Reshaping a minibinder against a Campylobacter DUF2513 protein

The starting design is a 93-residue minibinder that lays its second and third helices across the strands of a DUF2513 domain-containing protein from Campylobacter. Structures and outcomes here are computed, so every binding effect is a prediction.

Target: MKGFRMDNLKHFDICIGLILAHLAKNFPTKIILRVDEILALKDKSFESVDAEFVCECIEFLYDEGFIVYYEKHEANGGLYSFARLSLKGLVALKAEPKTLKEGESIGDKLKESLTSMSFDALGDIASGLLVNWVTKGLM

Starting design: SLKEAAEARMEEVKAEVLGLIPDPRQRNGVRKSLEFLLKNAAKAQSGDFPPDLMGDARRLMPKLLDFFRDVLRKNGVDPAIVDRIMDILRANV

Predicted structure:
Amino acid sequence: MKGFRMDNLKHFDICIGLILAHLAKNFPTKIILRVDEILALKDKSFESVDAEFVCECIEFLYDEGFIVYYEKHEANGGLYSFARLSLKGLVALKAEPKTLKEGESIGDKLKESLTSMSFDALGDIASGLLVNWVTKGLM
Amino acid sequence: SLKEAAEARMEEVKAEVLGLIPDPRQRNGVRKSLEFLLKNAAKAQSGDFPPDLMGDARRLMPKLLDFFRDVLRKNGVDPAIVDRIMDILRANV
């Protein structure tokens, strides 16, 4: 009976959006992806998300091939060295689906949503990225 | 070996830095972040990164130093001690 919580999927979408936006903002530079910085960006509706959840989101993106990193370190809730979008991640963020303005990519909208601290928008765009990738294939 | 020498030097630096922090709670708060910084410094100095990452490693070291300064400040380490620690790290990392 227990276990399934729809808020997990919403929290996942927002986390993915935050991670991808942060990497897109710094691309092509490899960075130290800091779990504490991702946590510091969350709003009060996201308050139950902890460092472990963020780490699982980062590792999911890695496992699915959207990001790369060299090593995970336990310090400060989690640090991922030499983190960057993979080629697959970059291509996914360059997509220009019909639901966005002409010439606007998913990556552009993510960065804009991060700057405006629009967490619902971040989550919606991240969810759309994953769906777009599966349904449209690589372009 | 060059790797062992770099690691031994970084263990000495770790002990020196932690020795400047008198509050055990502050030492606990910064220990893992310091170990992360010094592990990467040892790898960079001994060439223990894949060759395609060595340039990135050298470019990232100033960012690691800035990160650690942030950790010291957030843990409430006295500003004069922070400055002394950062001098030690810049000289050795």

The binder's Phe36 and Phe67 meet the target around Leu79, while its Phe49, Leu53, Ala57 and Leu60 gather around target Phe82. Salt bridges reach target Lys30, Arg34 and Glu71. Each trial mutates binder residues in the baseline, the best design so far.

Problem: Lys32 rests on target Ala75, Asn40 grazes target His73, and Lys74 sits near the like-charged target Arg34. What follows from Lys32 to Gly, Asn40 to Glu and Lys74 to Glu?

Solution: The predicted effect is negative, with no reliable pose. Glycine may destabilize the helix, outweighing any relief of charge repulsion.

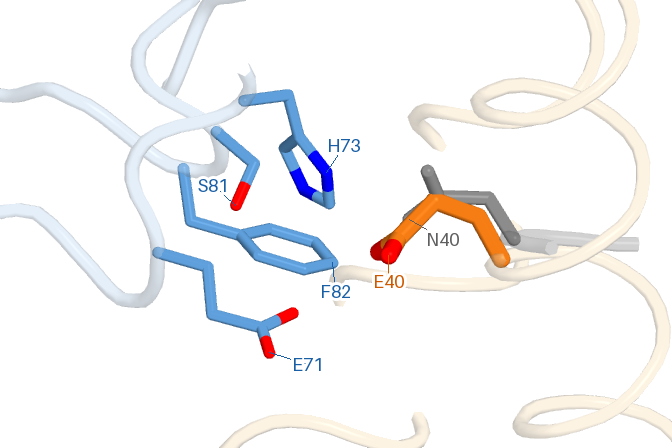
Asn40 to Glu near target Glu71 and His73, with the old side chain gray, the new one orange and target residues blue. The close-ups each come from a single predicted structure, whose polar contacts are dashed; some don't hold up in repeat predictions, and the text doesn't count them.

Problem: Ser33 brushes target Ala75 and Asn76, and Val71 just reaches that same Asn76. How do Ser33 to Asp and Val71 to Ile fare?

Solution: A large positive effect is predicted, making this the baseline. Asp33 hydrogen bonds to target His73 and Asn76, and Ile71 packs against the latter, though binder Lys43 loses its salt bridge to target Glu71. The carboxylate plausibly anchors this polar patch, but neither mutation is tested alone.

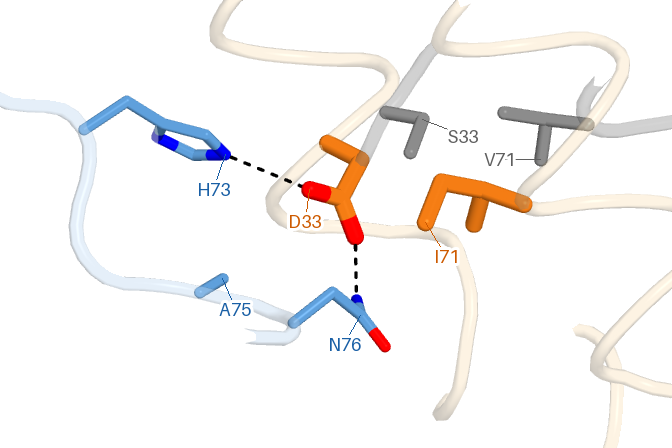
Ser33 to Asp and Val71 to Ile beside target His73, Ala75 and Asn76.

Problem: Lys63 now lies against target Ile32, and Asp66 skims target Arg34. What about Lys63 to Tyr with Asp66 to Ser?

Solution: The predicted effect is strongly negative, and the binder's placement becomes uncertain. A rigid ring may fit poorly, or the acid near the target's arginine may be missed.

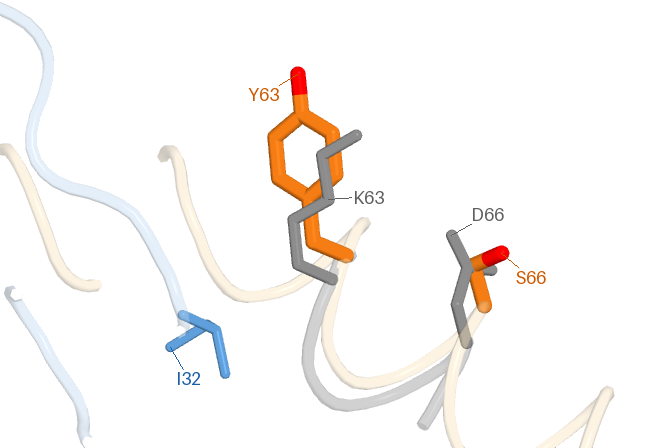
Lys63 to Tyr and Asp66 to Ser, with target Ile32.

Problem: Lys43 hydrogen bonds to target Tyr70, while Leu60 contacts target Ile31, Ile32 and Phe82. What do Lys43 to Ala and Leu60 to Val do?

Solution: Their predicted effect is negative. The binder sits differently, and neither new residue keeps steady contact, perhaps because both are too short.

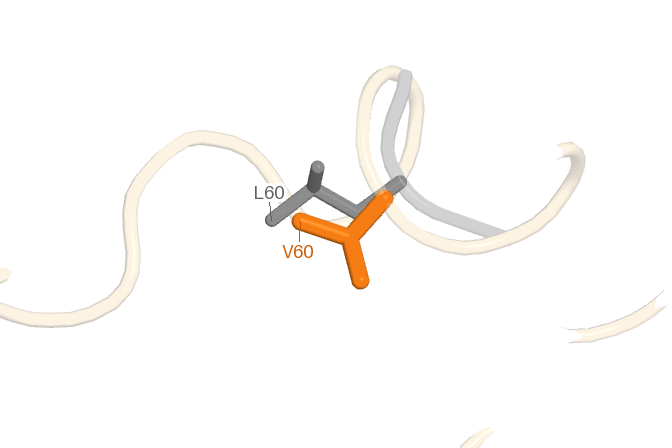
Leu60 to Val, with the old binder overlaid on the new pose.

Problem: Phe67 lies against target Arg34, His73 and Leu79, and Ile71 against target Asn76. What happens with Phe67 to Trp and Ile71 to Val?

Solution: The predicted effect is positive, and both carry forward. The partners stay the same, so contacts alone offer no explanation. Tryptophan's broader ring may cover the patch better, possibly helped by the smaller valine nearby.

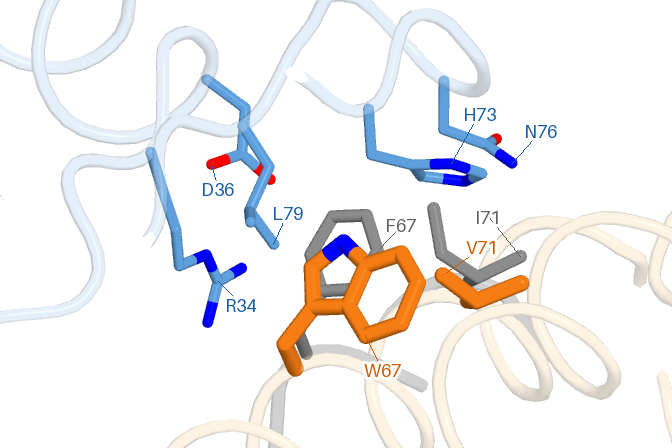
Phe67 to Trp and Ile71 to Val, with target Arg34, His73, Asn76 and Leu79.

Problem: Phe36 spans target Glu71, His73 and Leu79, and Ala57 touches target Phe82. Where do Phe36 to Asn and Ala57 to Ser lead?

Solution: They bring a large negative predicted effect and no dependable pose. Both put polar groups against greasy target side chains, which probably costs packing.

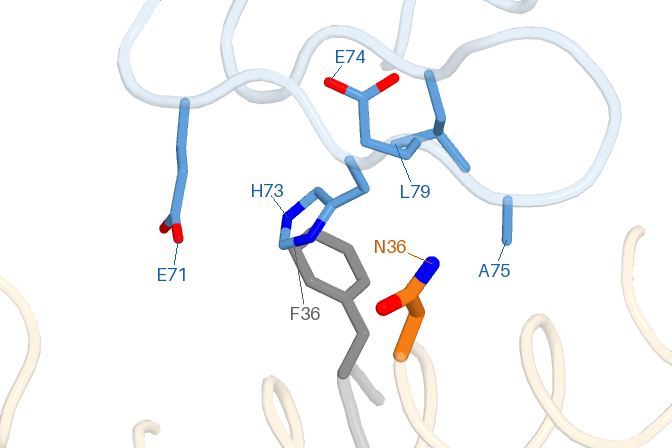
Phe36 to Asn near target Glu71, His73 and Leu79.

Problem: With Phe36 on that same patch and Arg59 glancing off target Thr29, how do Phe36 to Leu and Arg59 to Glu compare?

Solution: The effect is predicted to be strongly negative, with the pose in doubt. Leucine is hydrophobic but lacks a flat face, though the charge reversal could also be responsible.

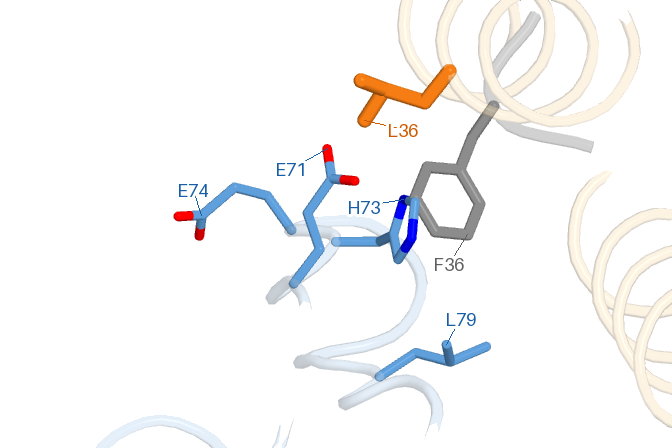
Phe36 to Leu near target Glu71, His73 and Leu79.

Problem: Phe36 reaches target Glu71, His73 and Leu79, while Leu64 meets target Ile32. What comes of Phe36 to Arg and Leu64 to Tyr?

Solution: The predicted effect is negative. Arg36 forms a salt bridge with target Glu71 and a hydrogen bond to the target's Lys72 backbone, and Tyr64 hydrogen bonds to target His73. However, binder Asp33 loses its hydrogen bonds and binder Lys39 its salt bridge. The new interactions seem to displace established ones.

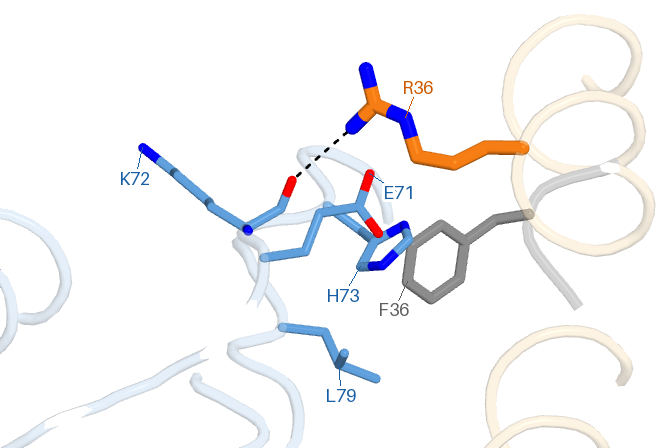
Phe36 to Arg among target Glu71, Lys72, His73 and Leu79.

Problem: Ala57 and Leu60 both touch target Phe82, and Leu60 also meets target Ile32. What is the effect of Ala57 to Lys and Leu60 to Phe?

Solution: It is predicted to be negative, and large. Phe60 keeps those partners and adds target Ser81, but Lys57 holds no lasting contact. A long, charged residue may be ill suited to alanine's spot.

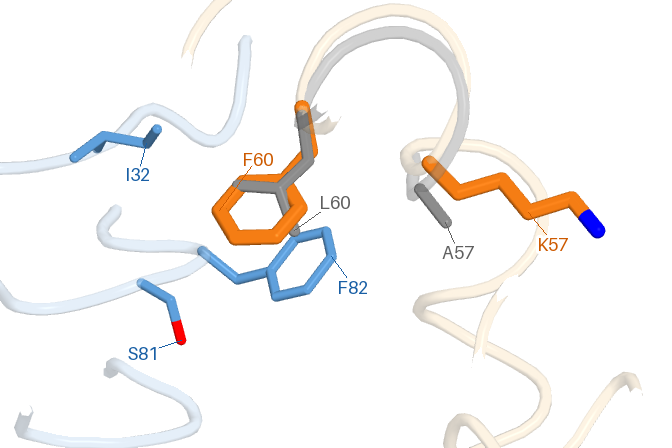
Leu60 to Phe and Ala57 to Lys beside target Ile32, Ser81 and Phe82.

Problem: Phe49, in a binder loop, nestles against target Tyr70 and Phe82, and Arg59 grazes target Thr29. How do Phe49 to Met and Arg59 to Leu perform?

Solution: A strongly negative effect is predicted. Met49 still reaches the target's rings, while Leu59 makes no consistent contact. A flexible chain may replace aromatic packing poorly.

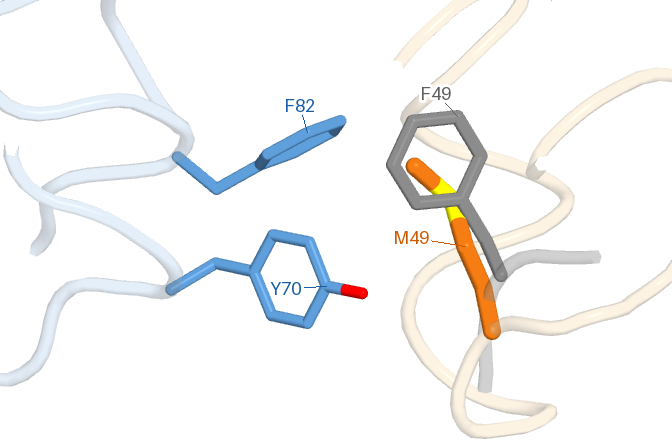
Phe49 to Met beside target Tyr70 and Phe82.

Problem: Phe36 covers target Glu71, His73 and Leu79, and Leu53 touches target Lys30, Tyr70 and Phe82. What of Phe36 to Tyr with Leu53 to Tyr?

Solution: The predicted effect is sharply negative. Tyr36 loses touch with target Glu71 and Tyr53 keeps leucine's partners, small changes that leave the drop largely unexplained.

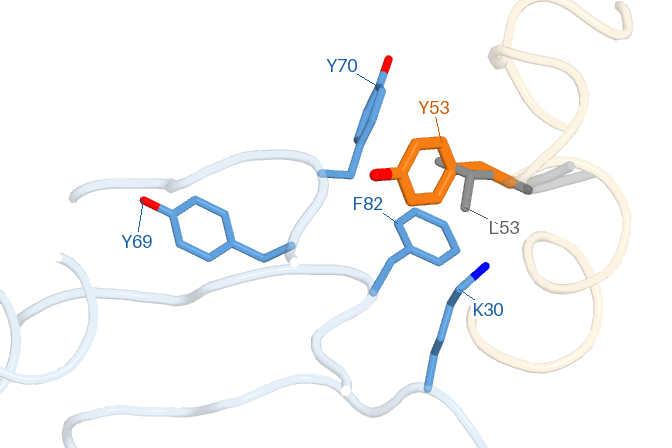
Leu53 to Tyr near target Lys30, Tyr70 and Phe82.

Problem: Gly29 lightly touches target Asn76, while Leu53 and Ala57 flank target Phe82. What results from Gly29 to Ala, Leu53 to Tyr and Ala57 to Tyr?

Solution: Together they have a large negative predicted effect. The tyrosines keep the old partners and binder Lys43 regains its salt bridge, but Ala29 lacks steady contact. Crowding around target Phe82 is one possible cause.

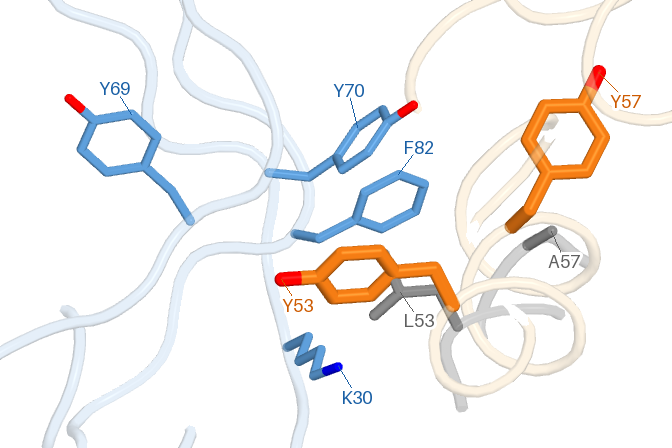
Leu53 to Tyr and Ala57 to Tyr near target Lys30, Tyr70 and Phe82.

Problem: Lys32 brushes target His73, Phe36 covers target Glu71, His73 and Leu79, and Leu60 meets target Ile32 and Phe82. How do Lys32 to Ser, Phe36 to Trp and Leu60 to Met fare?

Solution: Their predicted effect is strongly negative. Ser32 remains peripheral, and Met60 adds target Lys30 and Ile31. Trp36 hydrogen bonds to target Glu71 but leaves target Leu79, suggesting the larger ring sits differently.

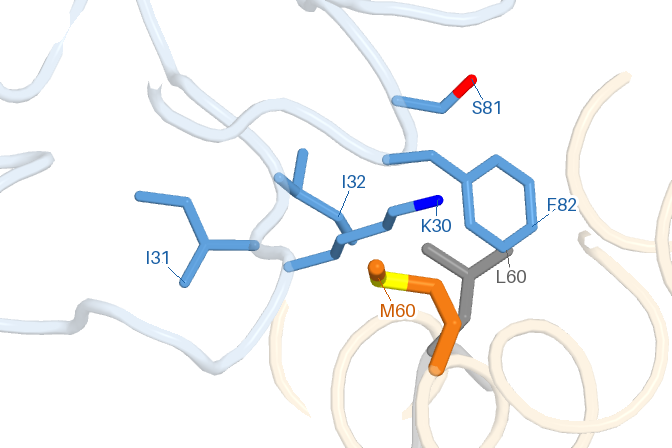
Leu60 to Met among target Lys30, Ile31, Ile32 and Phe82.

Problem: Asp56 packs against target Lys30 and Phe82, forming a salt bridge with the lysine, and Asn75 skims target Asn76. What follows Asp56 to Trp and Asn75 to Ala?

Solution: The predicted effect is heavily negative, and no trustworthy pose emerges. Tryptophan removes the charge and may be too bulky here.

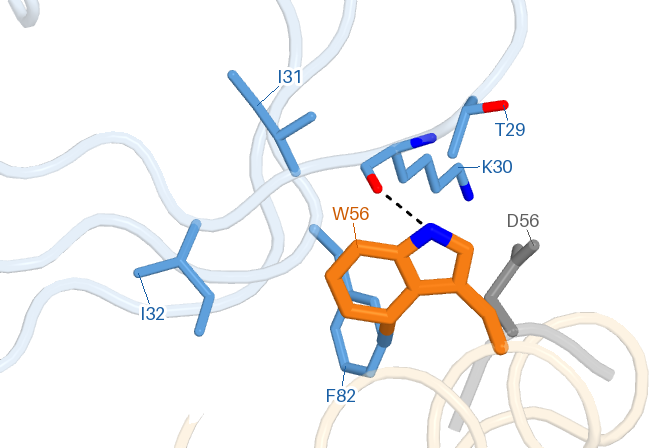
Asp56 to Trp near target Lys30 and Phe82.

Problem: Phe36 lies on the target's His73 patch, and Phe49 on target Tyr70 and Phe82. What happens with Phe36 to Met and Phe49 to His?

Solution: A large negative effect is predicted, with uncertain placement. Methionine has no ring and histidine is more polar, so either could loosen the packing.

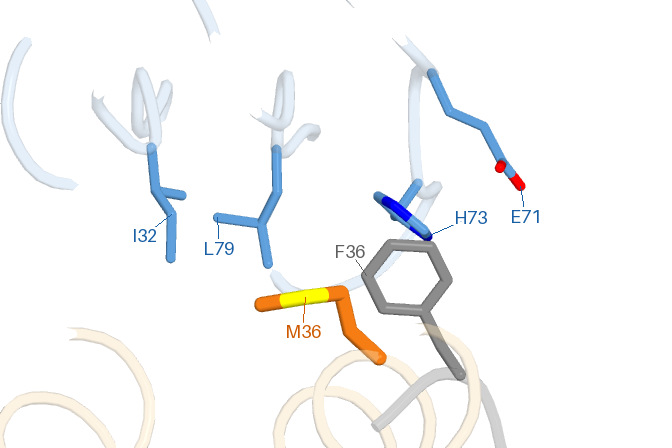
Phe36 to Met near target Glu71, His73 and Leu79.

Problem: Ala57 touches target Phe82, Leu60 meets target Ile32 and Phe82, and Asp70 forms a salt bridge with target Arg34. What about Ala57 to Asn, Leu60 to Ile and Asp70 to Tyr?

Solution: The predicted effect is strongly negative, leaving no convincing pose. Losing the charge pair or crowding alanine's spot could each contribute.

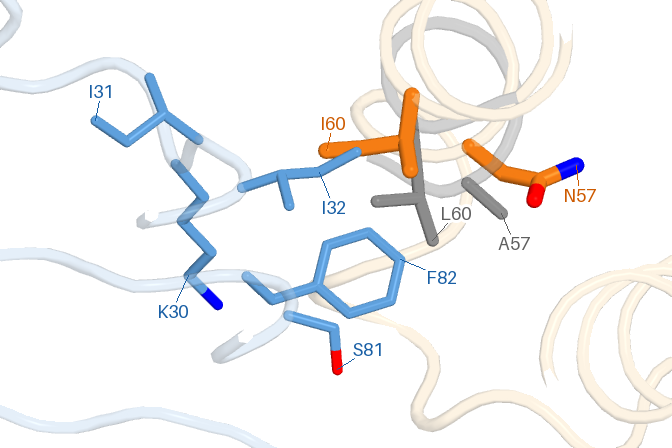
Leu60 to Ile and Ala57 to Asn near target Ile32 and Phe82.

Problem: Leu34 has no regular target contact, Leu60 packs against target Ile32 and Phe82, and Lys63 grazes that Ile32. What do Leu34 to Ala, Leu60 to Asn and Lys63 to Asp do?

Solution: The predicted effect is positive, giving a new baseline. Asn60 hydrogen bonds to the target's Lys30 backbone and packs on target Ile31 and Ile32, while Ala34 and Asp63 contribute little direct contact. Binder Arg59 settles onto target Thr29, and binder Asp56 loses its salt bridge. Asparagine may satisfy an exposed backbone group, though the three mutations cannot be separated.

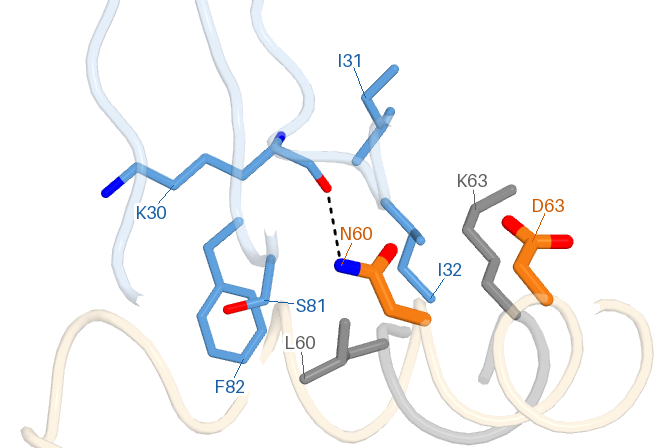
Leu60 to Asn and Lys63 to Asp beside target Lys30, Ile31 and Ile32.

Problem: Phe49 contacts target Tyr70 and Phe82, and Trp67 covers target Arg34, His73 and Leu79. How do Phe49 to Leu and Trp67 to Tyr compare?

Solution: The effect is predicted to be strongly negative, and the pose is unresolved. Both shrink the aromatic surface, which may weaken the interface at separate sites.

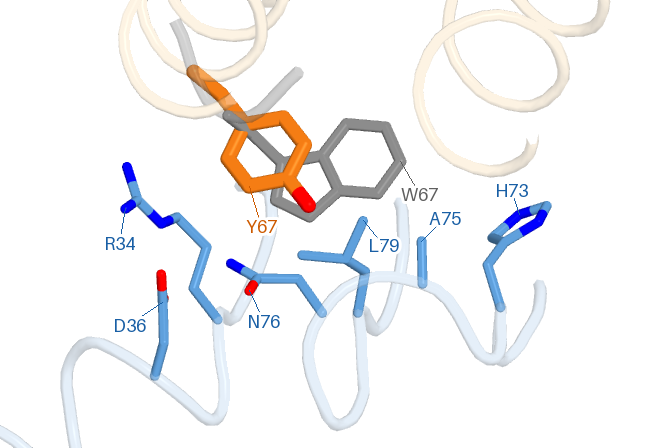
Trp67 to Tyr near target Arg34, His73 and Leu79.

The best design overall therefore carries Ser33 to Asp, Leu34 to Ala, Leu60 to Asn, Lys63 to Asp and Phe67 to Trp, with Val71 restored. Its predicted effect relative to the start is strongly positive, and its modelled interface is confident.

Final design: SLKEAAEARMEEVKAEVLGLIPDPRQRNGVRKDAEFLLKNAAKAQSGDFPPDLMGDARRNMPDLLDWFRDVLRKNGVDPAIVDRIMDILRANV

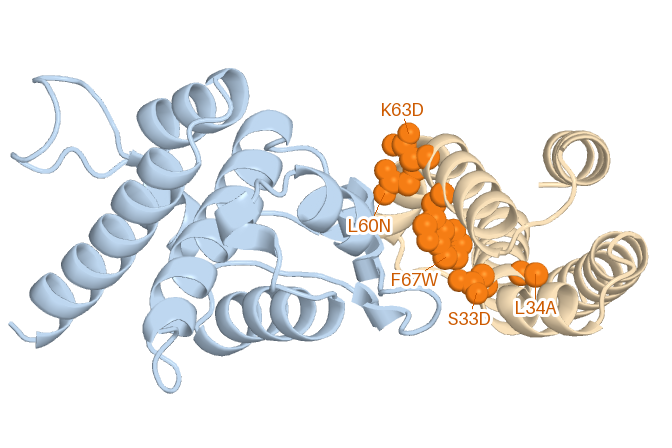
The final complex, target pale blue and binder pale orange, with side chains that differ from the start as orange spheres.

For this target, the predictions favor aromatic packing supported by well-placed polar groups. On the binder, that means Phe36 and Trp67 over target His73 and Leu79, and Phe49, Leu53 and a small Ala57 around target Phe82. Asp33 hydrogen bonds to target His73 and Asn76, and Asn60 to the target's Lys30 backbone, while Lys39 and Asp70 pair with target Glu71 and Arg34, respectively.

The predictions discourage replacing the binder's Phe36 or Phe49, or adding bulk at its positions 53, 56 and 57, although those mutations always come with others. Extra contacts alone are no promise of better predicted binding, especially when they displace existing ones.